A phenylalanine on a β-strand lies amid hydrophobic and charged neighbours at the binding site of this target, a HigB family toxin from a type II toxin-antitoxin system of a Phycisphaerae bacterium.

Target: MNVISRKKLKAFYDATSERRRHAKAFEDWFKLCRKARWQTFQDVKALFGQTDTARDTATRRTATIFDIGGNKYRIVTLIDYLRQTVFITHVMDHAEYDRQKWKKEI

Starting minibinder, 71 residues: LRRLTPREERRFSEMEFRYLRRTFAGPGSTPAKDRLLRSLARDTVRENNEQALEDARTGRGPAARAAAALQ

Computed backbone of the complex, before any changes:
Amino acid sequence: MNVISRKKLKAFYDATSERRRHAKAFEDWFKLCRKARWQTFQDVKALFGQTDTARDTATRRTATIFDIGGNKYRIVTLIDYLRQTVFITHVMDHAEYDRQKWKKEI
Amino acid sequence: LRRLTPREERRFSEMEFRYLRRTFAGPGSTPAKDRLLRSLARDTVRENNEQALEDARTGRGPAARAAAALQ
Repeated sequence: MNVISRKKLKAFYDATSERRRHAKAFEDWFKLCRKARWQTFQDVKALFGQTDTARDTATRRTATIFDIGGNKYRIVTLIDYLRQTVFITHVMDHAEYDRQKWKKEI
Repeated sequence: LRRLTPREERRFSEMEFRYLRRTFAGPGSTPAKDRLLRSLARDTVRENNEQALEDARTGRGPAARAAAALQ
């Protein structure tokens, strides 16, 4: 699938030396998304078993949330299955993800 | 084939933003959600233009790929 954008991903993991230790995990995730042809969330979960969804009940939008580095980081995405595009909205550590500020922004 | 002008980039980004807003936000969007979707729209247009320029440079493009699929 097209992944928009790698720049946002790289900006996050290059920001600190701690995050740079996980660069391979972020890039492997990117490469797997680039190769994938997901039609539904079931296809995503089959490849990434720790993937979760967050749904706004008012608008019924669904965010797809990926786990990177064994609960250290979260990638929040919006997935357009019709156009085969993954939009990276937020890349965060676990603590920032749990504060849920990102939910107000998607 | 050439780089988009700033005017063309703005026009295509606005078109993409309207699509993303309909698809992911709907009528209840907020200024924060709109800022996010405008950023994603701009990135999409820029990356698509960069890919098109790369395809032209290497002789591989959507039209060539589409034509091959019809063979």

Every structure and binding effect described here is predicted by computation, not measured. Each round makes replacements in the parent, the best binder so far, which stays unchanged unless a variant improves on it.

Round 1. Binder Glu16 forms a salt bridge with target Arg83, Lys33 touches target Ile106 near Arg61, and Leu40 rests on target Phe87. What does Glu16Met/Lys33Glu/Leu40Met do?

Result: Computed binding goes down. The binder shifts, Met40 keeps the Phe87 contact, and Glu33 only grazes the target. Losing the Arg83 bridge may outweigh a new one between binder Glu50 and target Lys7.

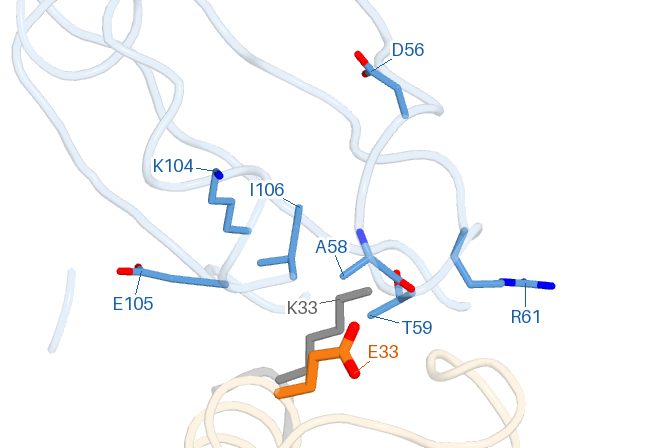
Lys33Glu near target Thr59, Arg61 and Ile106, with the old side chain gray, the new one orange and target residues blue. The close-ups each come from a single predicted structure, whose polar contacts are dashed; the text follows the consensus of the predictions, so the two can differ.

Round 2. Binder Leu20 lies against target Phe87, while Thr30 brushes target Lys104. How does Leu20Asp/Thr30Glu fare?

Result: The predicted loss is large, with no reliable binding pose. A carboxylate probably makes a poor partner for the aromatic ring.

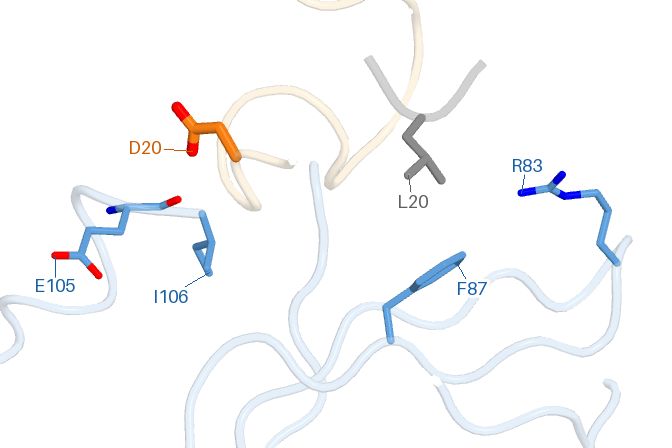
Leu20Asp overlaid on the parent's pose, near target Arg83 and Phe87.

Round 3. Binder Leu40 contacts target Phe87, and Glu47 meets target Ile4 and Ser5. What follows from Leu40Tyr/Glu47Lys?

Result: The variant is predicted to bind far worse and cannot be placed confidently. Tyrosine's bulk or the charge reversal could be responsible.

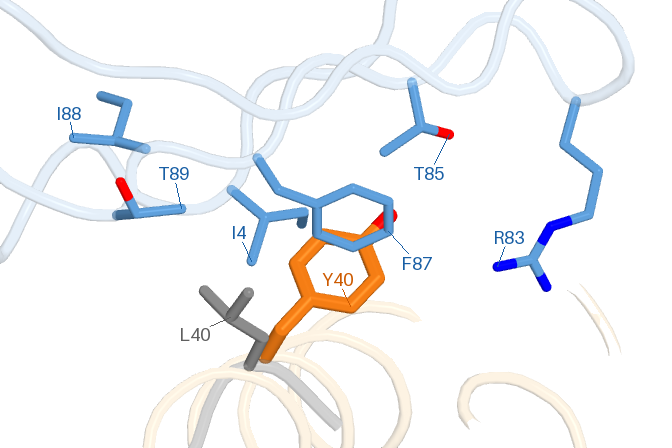
Leu40Tyr overlaid on the parent's pose, near target Ile4, Phe87 and Thr89.

Round 4. Binder Tyr19 hydrogen-bonds to target Asp80 and touches Arg83, while Leu20 and Leu40 share target Phe87. What is the effect of Tyr19Phe/Leu20Phe/Leu40Ile?

Result: The predicted effect is strongly negative, and the pose is uncertain. All the new side chains are hydrophobic, so shape may matter, though the hydroxyl is also lost.

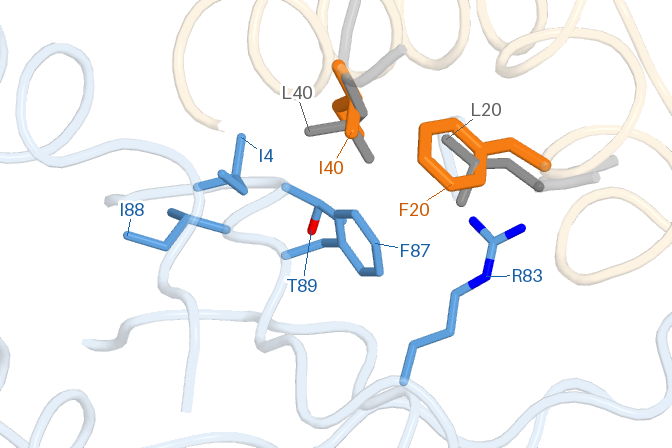
Leu40Ile and Leu20Phe with target Ile4, Arg83 and Phe87.

Round 5. Binder Leu36 sits against target Thr89 and Ile106. What if it changes along with the same tyrosine and leucine on helix 1, in Tyr19Gln/Leu20Phe/Leu36Tyr?

Result: Computed binding drops sharply, leaving no dependable pose. Rings in place of leucines may crowd the interface.

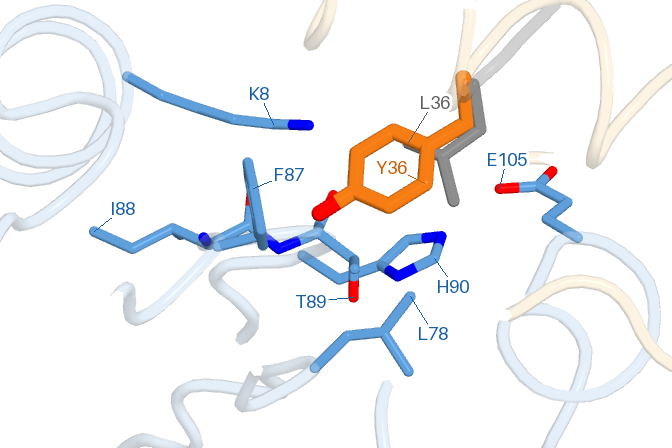
Leu36Tyr overlaid on the parent's pose, near target Phe87, Thr89 and Glu105.

Round 6. Binder Ser13, Gly28 and Ala52 make no lasting target contact. How does Ser13Ile/Gly28Asn/Ala52Glu compare?

Result: It brings a large predicted loss and an unresolved pose. The contacts do not explain this.

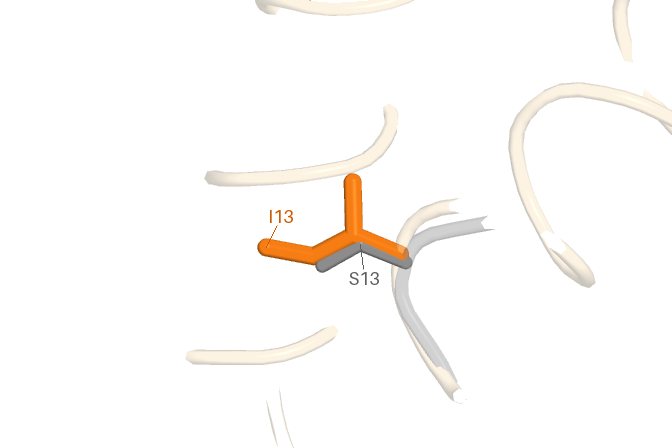
Ser13Ile overlaid on the parent's pose, with no target residue close enough to draw.

Round 7. Binder Phe24 covers target Leu78, Ile79, Asp80 and Phe87, and its backbone hydrogen-bonds to target Arg61. Ala25 skims target Thr59 and Arg61, and Leu40 touches Phe87. What does Phe24Trp/Ala25Val/Leu40Ile do?

Result: It is predicted to diminish binding. In a shifted pose, Ile40 still reaches Phe87 but Trp24 does not, and binder Thr23 takes over the Arg61 bond. The larger ring may fit less well.

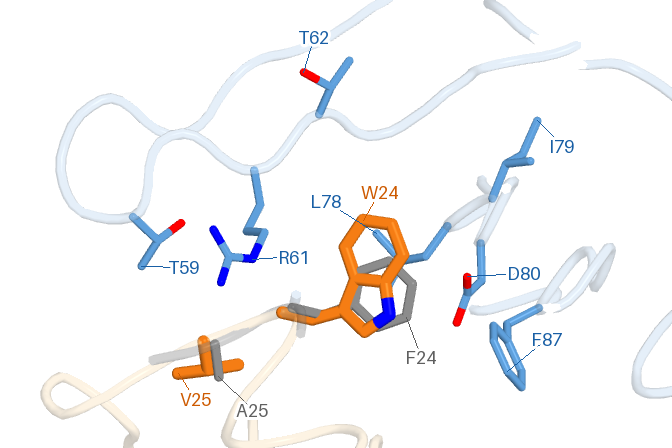
Phe24Trp and Ala25Val with target Thr59, Arg61, Leu78 and Phe87.

Round 8. Binder Phe24 occupies that same patch, while Asn49 has no steady partner on the target. What comes of Phe24Asp/Asn49His?

Result: Computed binding goes up, and this becomes the parent. The binder shifts: Asp24 meets target Thr59, Ala25 meets target Arg60, and Lys33 meets target Thr59 and Glu105. These contacts may compensate for the lost ring, but neither replacement is tested alone.

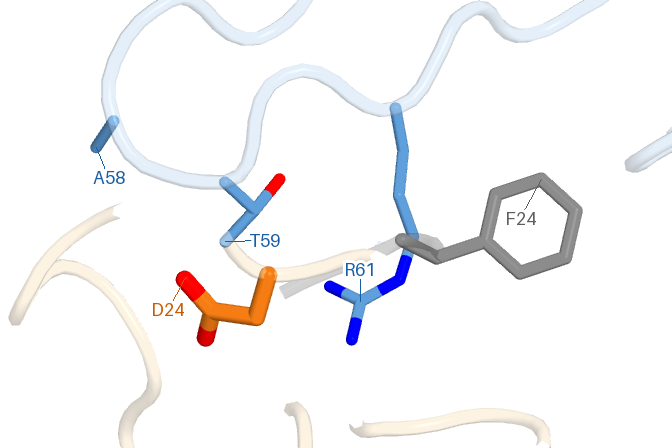
Phe24Asp near target Ala58, Thr59 and Arg61, with the old binder overlaid on the new pose.

Round 9. Binder Leu20 and Leu40 still press against target Phe87. What happens with Leu20Phe/Leu40Tyr?

Result: The predicted effect is strongly negative, with no trustworthy pose. The space around Phe87 may be too tight for two more rings.

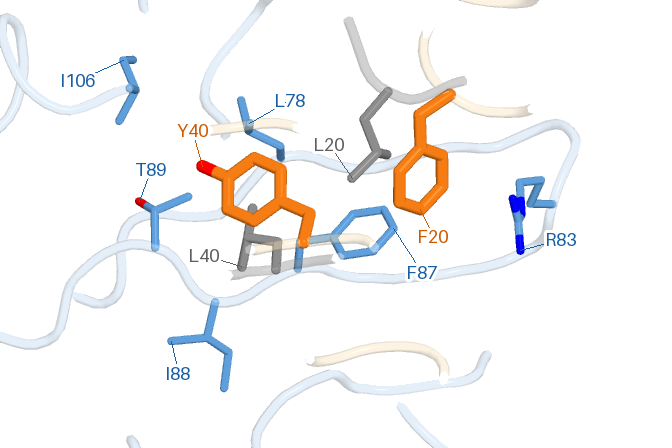
Leu40Tyr and Leu20Phe with target Leu78, Phe87 and Thr89.

Round 10. Binder Asp24 touches target Thr59, while the binder's Arg22 and Arg60 lack stable target contacts. How does Arg22Glu/Asp24Phe/Arg60Gly fare?

Result: A predicted gain makes this the parent. Phe24 returns to target Leu78, Ile79, Asp80 and Phe87, the Glu22 backbone hydrogen-bonds to target Arg61, and Tyr19 leans on Asp80. The contacts that Ala25 and Lys33 gain in round 8 disappear. Renewed hydrophobic burial may help, as may less positive charge near a site rich in basic residues.

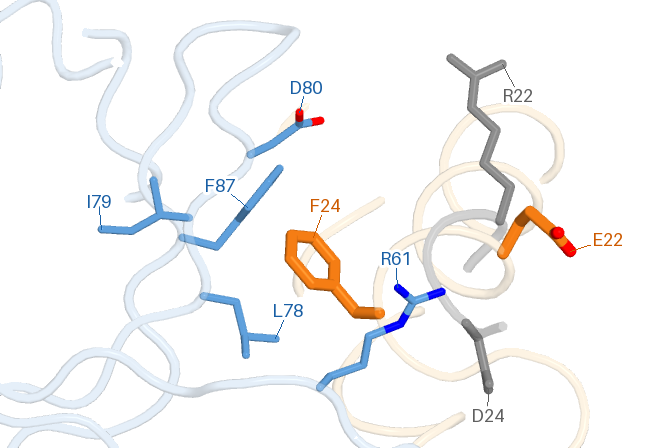
Asp24Phe and Arg22Glu near target Arg61, Leu78 and Phe87, with the old binder overlaid on the new pose.

Round 11. Binder Tyr19, the Glu22 backbone and Glu47 hydrogen-bond to target Asp80, Arg61 and Ser5, respectively. What is the effect of Tyr19Glu/Glu22Lys/Glu47Gln?

Result: The variant is predicted to bind better and becomes the parent. Glu19 and Lys22 hardly reach the target, but Gln47 hydrogen-bonds to the backbone of target Val3 and Arg6. Binder Asp43 and Thr44 settle against target Ser5 and Ile4. An amide both donates and accepts hydrogen bonds, which plausibly suits this backbone and offsets the lost bonds.

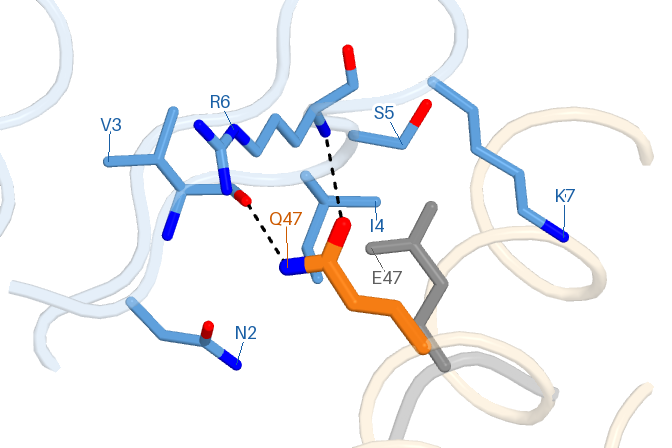
Glu47Gln with target Val3, Ile4, Ser5 and Arg6.

Round 12. Binder Phe24 covers the patch around target Leu78, and Lys33 hydrogen-bonds to the backbone of target Ile106. What does Phe24Arg/Lys33Glu do?

Result: Computed binding falls steeply, and no clear pose emerges. Arginine may be repelled by target Arg61, and glutamate cannot donate lysine's hydrogen bond.

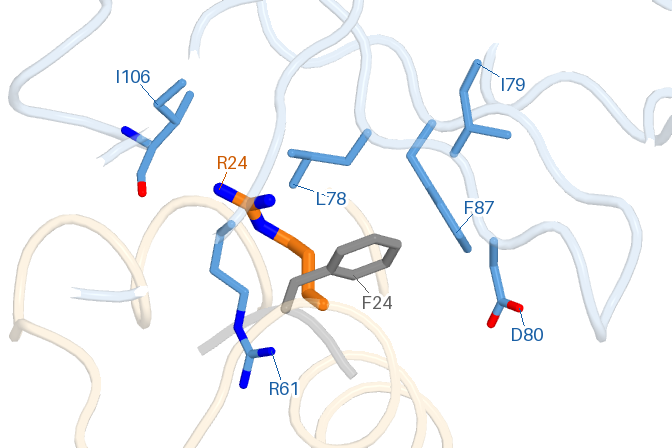
Phe24Arg overlaid on the parent's pose, near target Arg61, Leu78 and Asp80.

Round 13. Binder Leu36 contacts target Thr89 and Ile106, while Gln47 bonds to target Val3 and Arg6. What follows from Leu36His/Gln47Ile?

Result: The predicted loss is large and the placement unreliable. Isoleucine lacks the amide's hydrogen bonds, and histidine may be too polar to stand in for leucine.

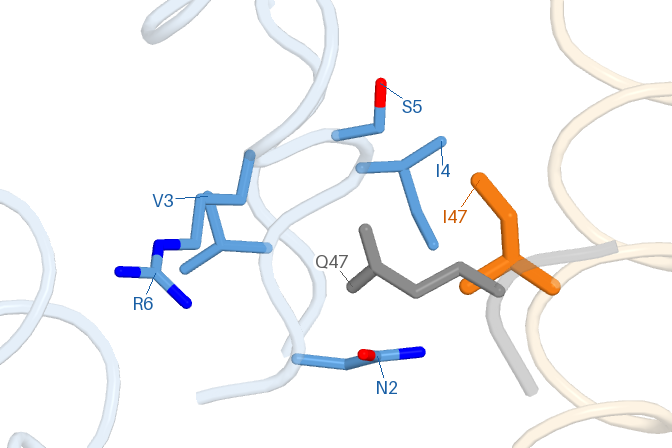
Gln47Ile with target Val3, Ile4, Ser5 and Arg6.

Round 14. Binder Leu20 touches target Phe87, and Lys33 holds target Ile106. How does Leu20Ser/Lys33Arg compare?

Result: It is predicted to bind far worse. Ser20 and Thr23 hydrogen-bond to target Arg83 and Asp80, respectively, while Arg33 lies against target Thr59 and Arg61. The new bonds probably cannot repay lost hydrophobic contact and repulsion between arginines.

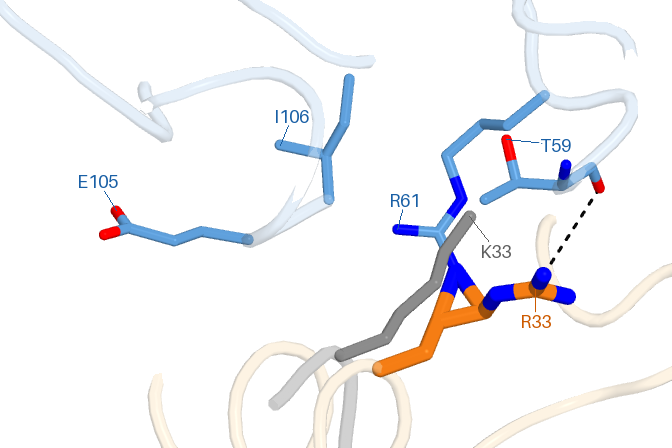
Lys33Arg with target Thr59, Arg61 and Ile106.

Round 15. Binder Asp43 touches target Ser5, Asn48 hydrogen-bonds to target Asn2, and Leu70 grazes target Arg37. What comes of Asp43Glu/Asn48Gln/Leu70Asn?

Result: The predicted effect is negative. Glu43 gains a hydrogen bond to Ser5 and a salt bridge to target Lys8, but Gln48 and Asn70 keep no steady contact. Losing the Asn2 bond may outweigh those additions.

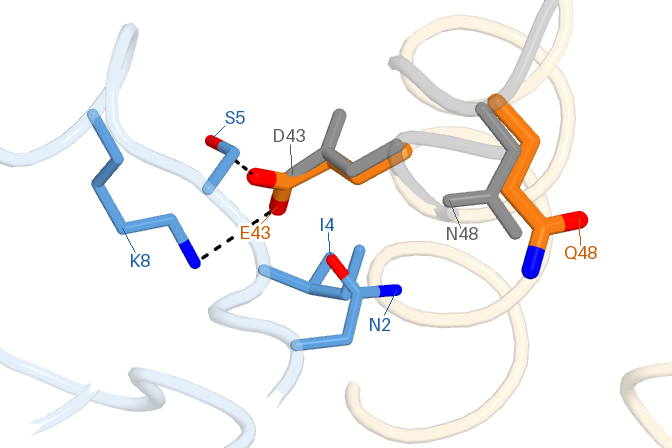
Asp43Glu and Asn48Gln with target Asn2, Ser5 and Lys8.

Round 16. Binder Leu40 rests on target Phe87, while Gln71 has no regular target contact. What happens with Leu40Arg/Gln71Glu?

Result: The pair is predicted to diminish binding greatly, and the pose is undetermined. A charge beside Phe87 is the likelier cause.

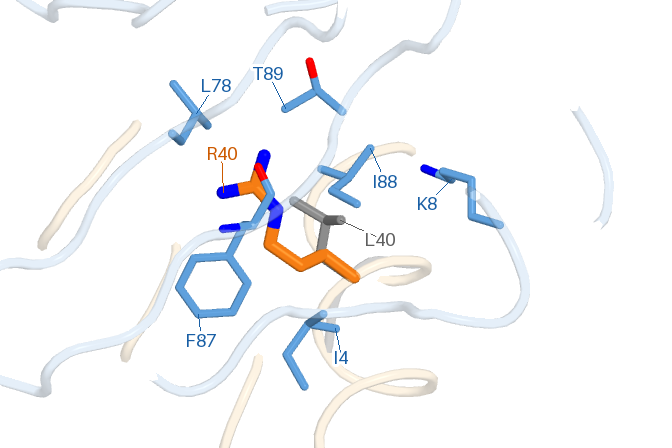
Leu40Arg overlaid on the parent's pose, near target Ile4, Lys8 and Phe87.

Round 17. Binder Leu20 meets target Phe87, and the loop residue Gly26 has no fixed target partner. What does Leu20Tyr/Gly26Asp do?

Result: Computed binding goes far down. Tyr20 still touches Phe87, but despite new contacts elsewhere, Glu16 loses target Arg83 and Phe24 loses target Ile79 and Asp80. The bulkier ring may displace its neighbours.

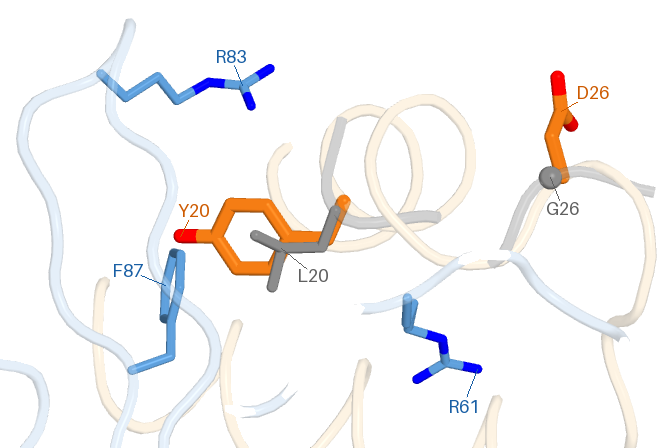
Leu20Tyr and Gly26Asp with target Arg61, Arg83 and Phe87.

Round 18. Binder Leu40 touches target Phe87, Thr44 touches target Ile4, and Gln47 bonds to the target's backbone. How does Leu40Glu/Thr44Val/Gln47Glu fare?

Result: There is a large predicted loss, without a credible pose. Burying a charge and removing the amide donor may both contribute.

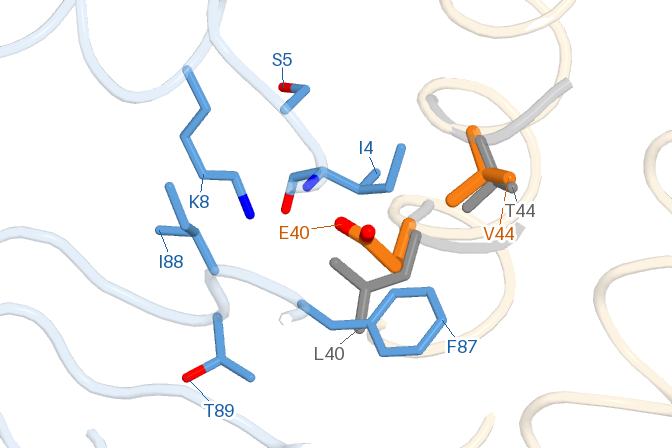
Leu40Glu and Thr44Val overlaid on the parent's pose, near target Ile4, Ser5 and Phe87.

The best design comes from round 11. It carries Tyr19Glu/Arg22Lys/Glu47Gln/Asn49His/Arg60Gly and is predicted to bind far better than the start, with a confidently modelled interface.

Final sequence: LRRLTPREERRFSEMEFRELRKTFAGPGSTPAKDRLLRSLARDTVRQNHEQALEDARTGGGPAARAAAALQ

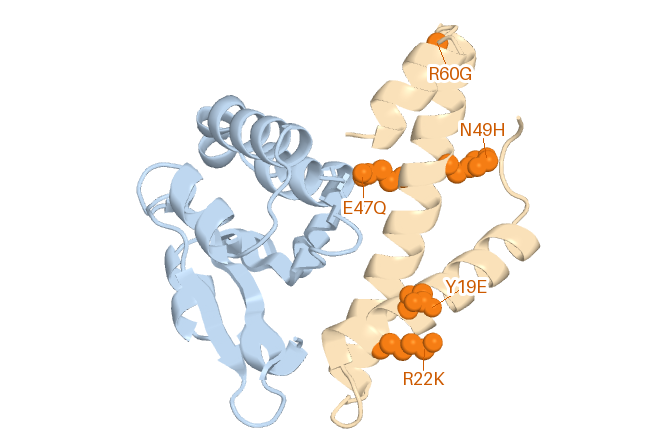
The final complex, with the target pale blue, the binder pale orange and side chains that differ from the start as orange spheres.

Because replacements always come in groups, preferences at single positions are inferences. The predictions favor leucines at binder positions 20 and 40 against target Phe87, and at 36 against target Thr89 and Ile106. Phenylalanine at 24 suits the patch around target Leu78, although aspartate is accommodated in a shifted pose.

Around this core they favor polar partners: binder Gln47 for the backbone of target Val3 and Arg6, Lys33 for the backbone of target Ile106, and Asn48 for target Asn2. Binder Glu16 and Glu50 supply salt bridges to target Arg83 and Lys7, while Tyr19 appears dispensable. The predictions argue against rings, charges or polar groups in place of the three leucines, and against giving up Lys33 or Gln47.